# Fitting a minibinder to an antiporter regulatory subunit

The target is a cation:proton antiporter regulatory subunit from Bacillaceae, or possibly one domain of it.

Target sequence: MAFSDLIIEGCKVEKGAKSIGRTLGELAVRQNYDVTVIAIIKHNQDKLLNPGADALIEENDTLVLSGERNHLKKLSHQFL

Starting minibinder, 83 residues: SWDSIAVRALNKRPLIVTDRVFDNGGNPMVATEEEIAFLEAQAKKLKKIIKGMKPGRKRLVAETLVLILEQIVKSYKAQKAAQ

The site lies mostly on the target's strands, which carry hydrophobic I7, I8, I38, A39, I41, L49 and V64, along with E9, G10, T36, K47, T62 and S66. Its loops add S4, D5, L6 and N50, and a helix adds R30.

All structures and binding effects here are computed, and none is measured in a laboratory. Each step mutates the incumbent, the best design so far. The first incumbent is the starting design, whose placement on the target is uncertain.

## Along binder helices 1 and 3

Problem 1. Does V17F undermine the incumbent's hold on the target?

Solution. No, it is predicted to keep pace, and the incumbent stays. A small branched side chain in helix 1 becomes an aromatic ring. Neither design has a reliable pose, so contacts cannot explain the tie.

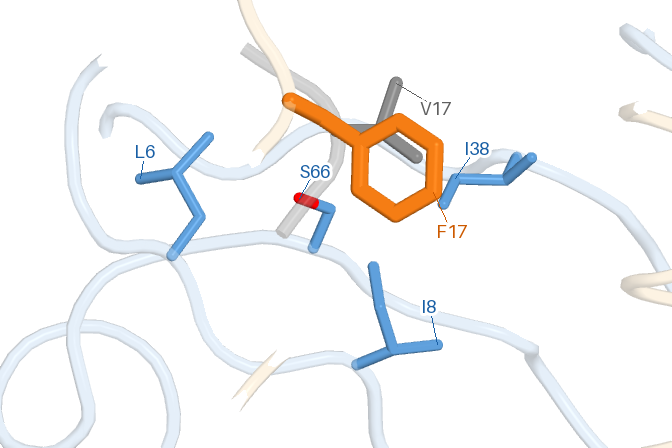
V17F with target L6, I8, I38 and S66, showing the old side chain in gray, the new one in orange and target residues in blue. Dashes in these pictures mark polar contacts in a single prediction; the text counts only contacts that most of the models share.

Problem 2. Is F22K a gain or a loss for binding?

Solution. It is a predicted loss, so the binder keeps F22 in helix 1. Trading a hydrophobic ring for a charged chain may remove useful packing surface, although both poses are too uncertain to show this.

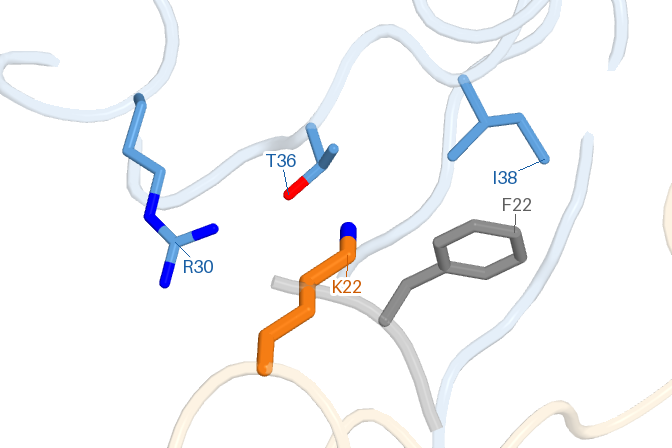
F22K with target R30, T36 and I38, the old binder laid onto the new pose.

Problem 3. Should we worry that L67F might wreck binding?

Solution. Yes, binding is predicted to worsen, and the binder keeps L67. This helix 3 position remains hydrophobic, so the ring's size or shape may be the trouble. There is no dependable pose in which to check.

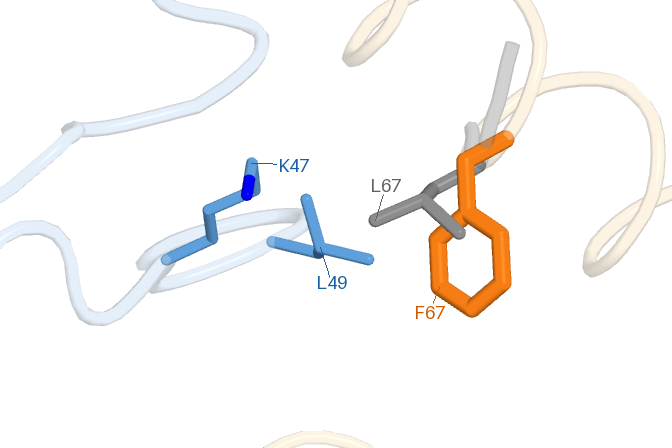
L67F with target K47 and L49.

Problem 4. Does I16Y undermine what the incumbent already does?

Solution. No, predicted binding stays about level, and the mutation is not kept. The old helix 1 isoleucine cannot be placed reliably, and the tyrosine makes no lasting contact with the target, which may be why its ring adds nothing.

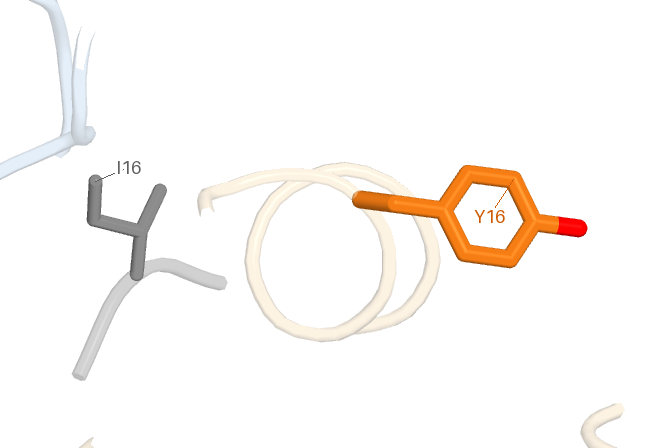
I16Y, the old binder laid onto the new pose, with no target residue near enough to draw.

Problem 5. Would you call T18I a gain or a loss?

Solution. It is a predicted gain and gives a new incumbent. The pose is uncertain with threonine, whereas isoleucine, in helix 1, just grazes target I38. Replacing a hydroxyl with hydrocarbon plausibly suits that nonpolar neighbor, but so light a touch hardly explains the whole gain.

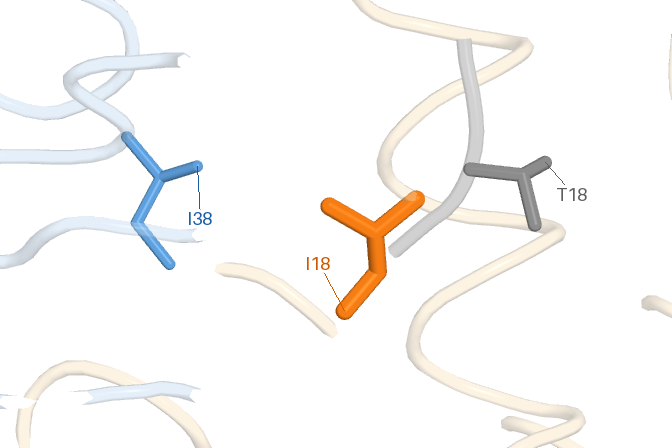
T18I with target I38, the old binder laid onto the new pose.

## The target's strands and bordering loops

Problem 6. Is there reason to fear that K12L spoils binding?

Solution. No, it is expected to enhance binding, and it is carried forward. Binder K12, in helix 1, lies against target D5 and forms a salt bridge with it, while leucine finds no steady partner. Binder F22 also loses its contact with target T36. These changes do not explain the improvement.

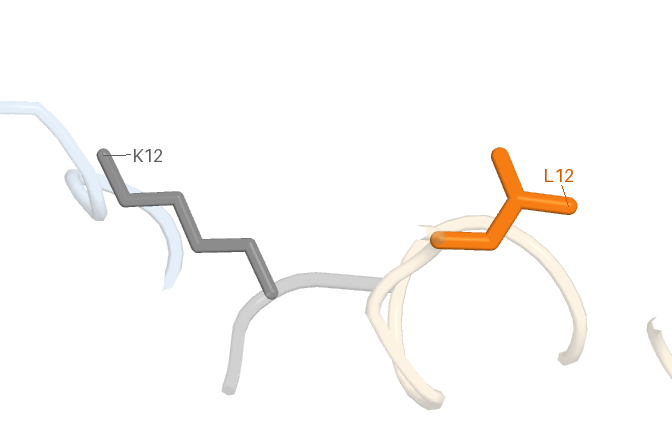
K12L, the old binder laid onto the new pose, with no target residue near enough to draw.

Problem 7. Does R57L undercut the incumbent?

Solution. No, it keeps pace in the prediction, and the incumbent stays. In helix 3, the arginine rests against target T62, while the leucine settles on target G10. Glycine leaves the backbone exposed for a nonpolar side chain to cover, but here the exchange appears to be an even one.

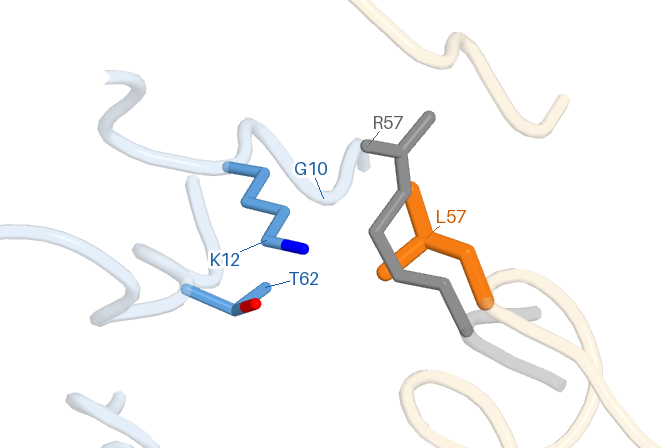
R57L with target G10, K12 and T62.

Problem 8. In your view, does F22D gain or lose binding?

Solution. It is computed to lose binding and is dropped. Binder F22 lies against target I38 and N50, whereas aspartate holds on to nothing. Elsewhere, binder V7, V61 and T64 gain contacts with target I8, G10 and I41, respectively, but binder L15 leaves target L6 and I7, and binder I68 leaves target L49. Since both lysine and aspartate do worse, position 22 probably needs hydrophobic surface.

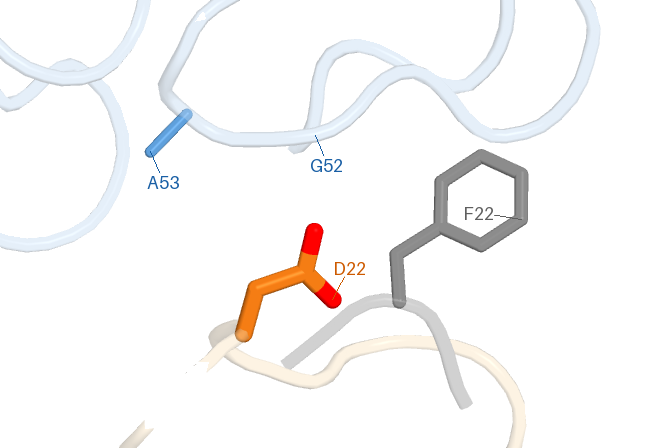
F22D with target G52 and A53, the old binder laid onto the new pose.

Problem 9. Should L67M make us nervous about binding?

Solution. No, it is predicted to leave binding alone, and the incumbent stays. Leucine packs against target K47, and methionine reaches target L49 as well. A flexible nonpolar chain seems to fit where the rigid ring of step 3 may not.

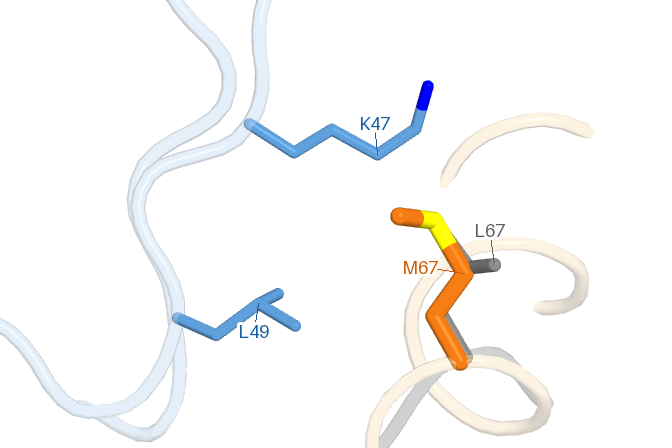
L67M with target K47 and L49.

Problem 10. Does I5P undermine what the incumbent does well?

Solution. No, modelled binding holds about steady, and the mutation is not adopted. Neither residue makes a consistent target contact, although the pose shifts. Proline often disrupts helices, but it may be tolerated this near the beginning of helix 1.

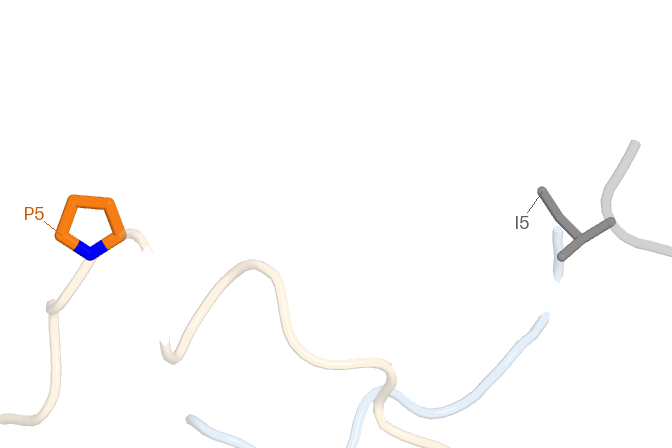
I5P, the old binder laid onto the new pose, with no target residue near enough to draw.

## Around the target's N-terminal loop and adjoining strand

Problem 11. Is L12K+P14A+L60A a gain or a loss?

Solution. It is a predicted gain, and all three mutations are carried forward. In helix 1, the restored K12 hydrogen-bonds to the backbone of target S4, where leucine has no partner. Position 14 has no steady target contact either way, though alanine generally suits a helix better than proline. In helix 3, L60 packs against target Q45, while the smaller A60 only brushes target I41, Q45 and K47. Binder F22 also regains target T36. Because the mutations arrive together, none can claim the credit.

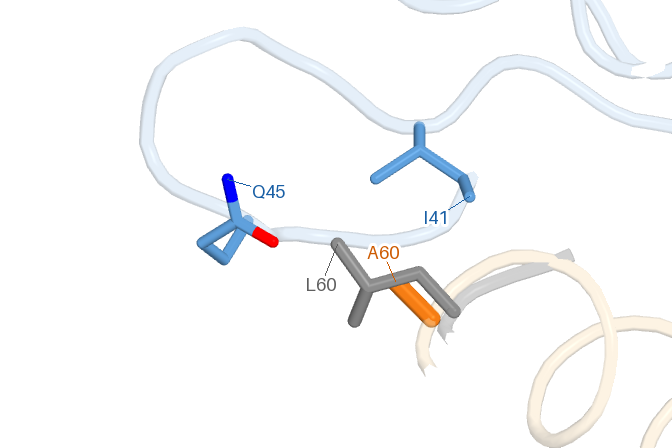
L60A with target I41 and Q45.

Problem 12. Should we worry about K12E+A60Y+L67G?

Solution. Yes, binding is predicted to worsen sharply, and the incumbent stays. Beforehand, binder K12 bonds to the backbone of target S4, A60 skims target I41, Q45 and K47, and L67 rests on target K47 and L49. Afterward, the binder cannot be placed reliably. Glutamate might repel target D5, tyrosine might crowd the interface, and glycine might cost both packing and helix stability, but this step cannot separate those causes.

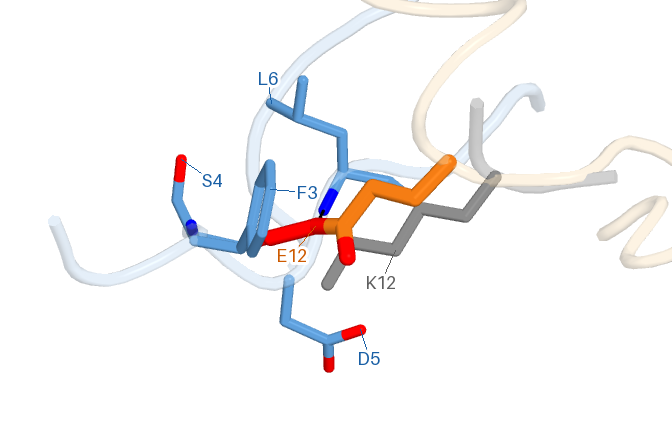
K12E with target F3, S4, D5 and L6.

Problem 13. Does R57W undermine the incumbent's fit?

Solution. Yes, predicted binding falls steeply, and the mutation is dropped. The arginine here hydrogen-bonds to the backbone of target G10, which tryptophan scarcely reaches. Binder W2 gains packing with target L80, and binder S4 a hydrogen bond to target E9, without making up the loss. The broad, rigid ring probably fits this spot less well than arginine or leucine.

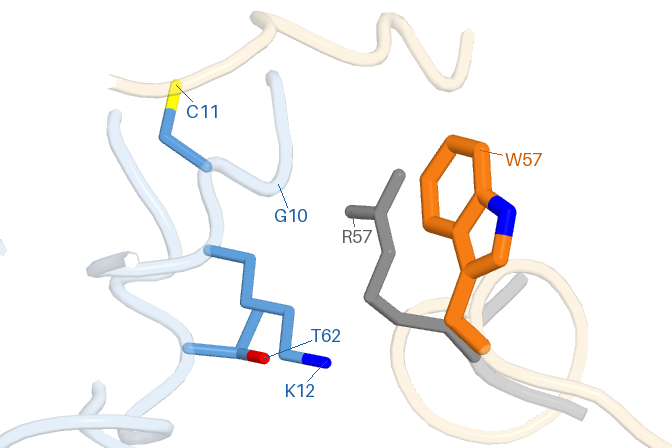
R57W with target G10, C11, K12 and T62.

Problem 14. Would you count A6E+N11T as a gain or a loss?

Solution. It is a computed gain, and both helix 1 mutations are kept. Binder A6 has no regular partner, but E6 lies against target I7 and forms a salt bridge with target R69. Position 11 has no steady contact before or after. Binder L10 and K12 gain packing with target I8 and L6, respectively, while binder F22 lets go of target T36. The charge pair is a plausible cause, but A6E is not tested alone.

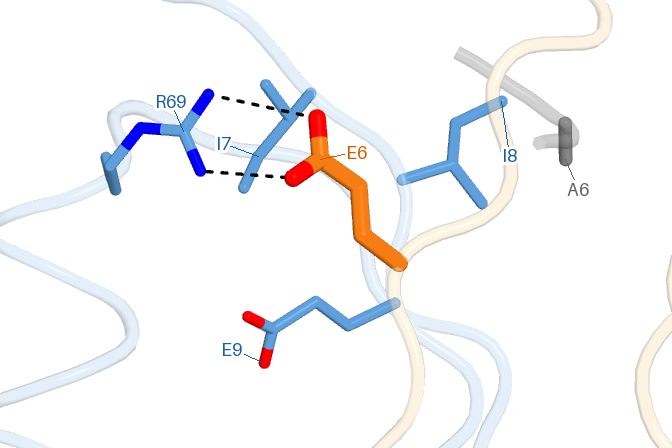
A6E with target I7, I8, E9 and R69, the old binder laid onto the new pose.

## Helix 3 against the strands

Problem 15. Should we fear for binding if R57L is made in the present incumbent?

Solution. No, binding is predicted to improve greatly, and this variant takes over. The arginine now lies against target K12 and T62, while leucine covers target G10, and the pose shifts. Binder W2 moves from target C11 to I8, binder V61 also meets target I8, and binder K12 forms a salt bridge with target D5. Binder D3 loses a backbone hydrogen bond to target K12 but escapes the like charge of target E14.

The same mutation reaches the same glycine in step 7 and only ties. Its value therefore seems to depend on the mutations adopted since, perhaps because they let the whole binder settle differently.

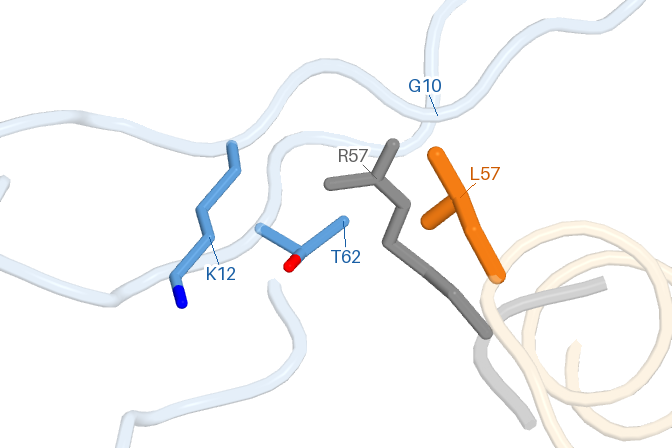
R57L with target G10, K12 and T62.

Problem 16. Does I68M undermine the incumbent's packing?

Solution. No, predicted binding keeps pace, and the incumbent stays. In helix 3, isoleucine touches target I38 and L49. Methionine keeps only I38, while binder F22 regains target T36. Either nonpolar chain seems adequate for this hydrophobic patch.

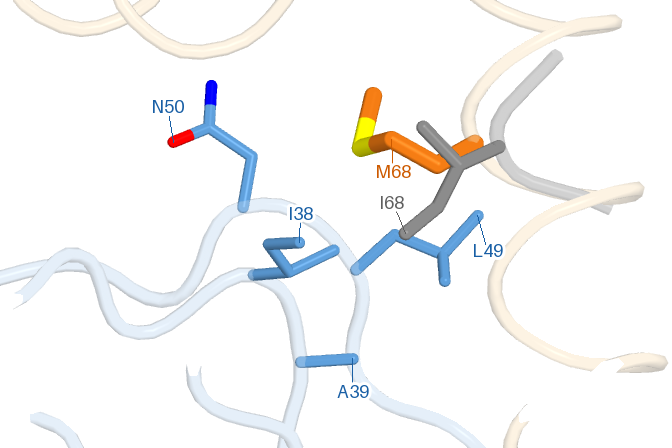
I68M with target I38, A39, L49 and N50.

Problem 17. Is L67H a gain or a loss, in your view?

Solution. It is a predicted loss and is not kept. Leucine rests against target K47, whereas histidine meets target L49 instead, and the salt bridge from binder K12 to target D5 disappears. Together with the phenylalanine and methionine results, this suggests that a nonpolar chain without a ring best suits the hydrocarbon stem of target K47.

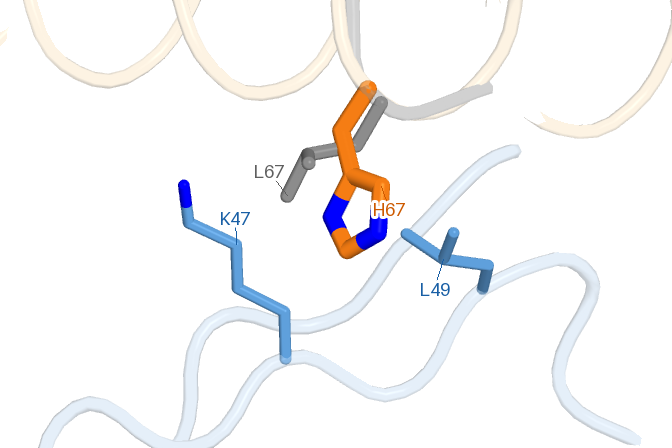
L67H with target K47 and L49.

## The whole interface

The best design comes from step 15 and carries A6E+N11T+P14A+T18I+R57L+L60A. It is predicted to bind far better than the start, and its interface is modelled with confidence.

Final sequence: SWDSIEVRALTKRALIVIDRVFDNGGNPMVATEEEIAFLEAQAKKLKKIIKGMKPGLKRAVAETLVLILEQIVKSYKAQKAAQ

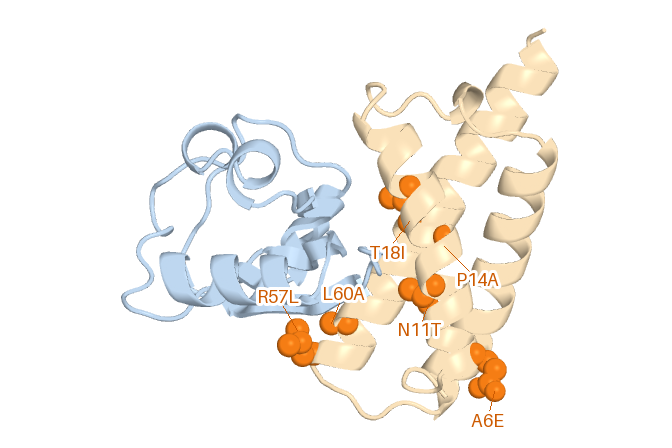
The final complex, with the target in pale blue, the binder in pale orange and side chains that differ from the start as orange spheres.

The predictions favor a binder that lays hydrophobic side chains from two helices across the target's strands. Target I8 is a hub, met by binder W2, L15, V61 and L65, with L15 also covering target L6 and I7. Further along, binder F22 meets target I38 and N50, binder I68 meets target I38 and L49, binder T64 meets target K47 and V64, and binder Q71 meets target L49.

Complementary charges accompany this packing. Binder D19 pairs with target R30 and hydrogen-bonds to target T36. Binder K12 pairs with target D5, although step 6 suggests that this bridge is not always needed.

Among the binder positions tested, the predictions favor phenylalanine at 22, isoleucine over threonine at 18, leucine or methionine at 67, and isoleucine or methionine at 68. They favor leucine at 57 once the other adopted mutations are in place, while glutamate at 6 and alanine at 60 have support only in combinations. They argue against a charge of either sign at 22, tryptophan at 57 and a ring at 67.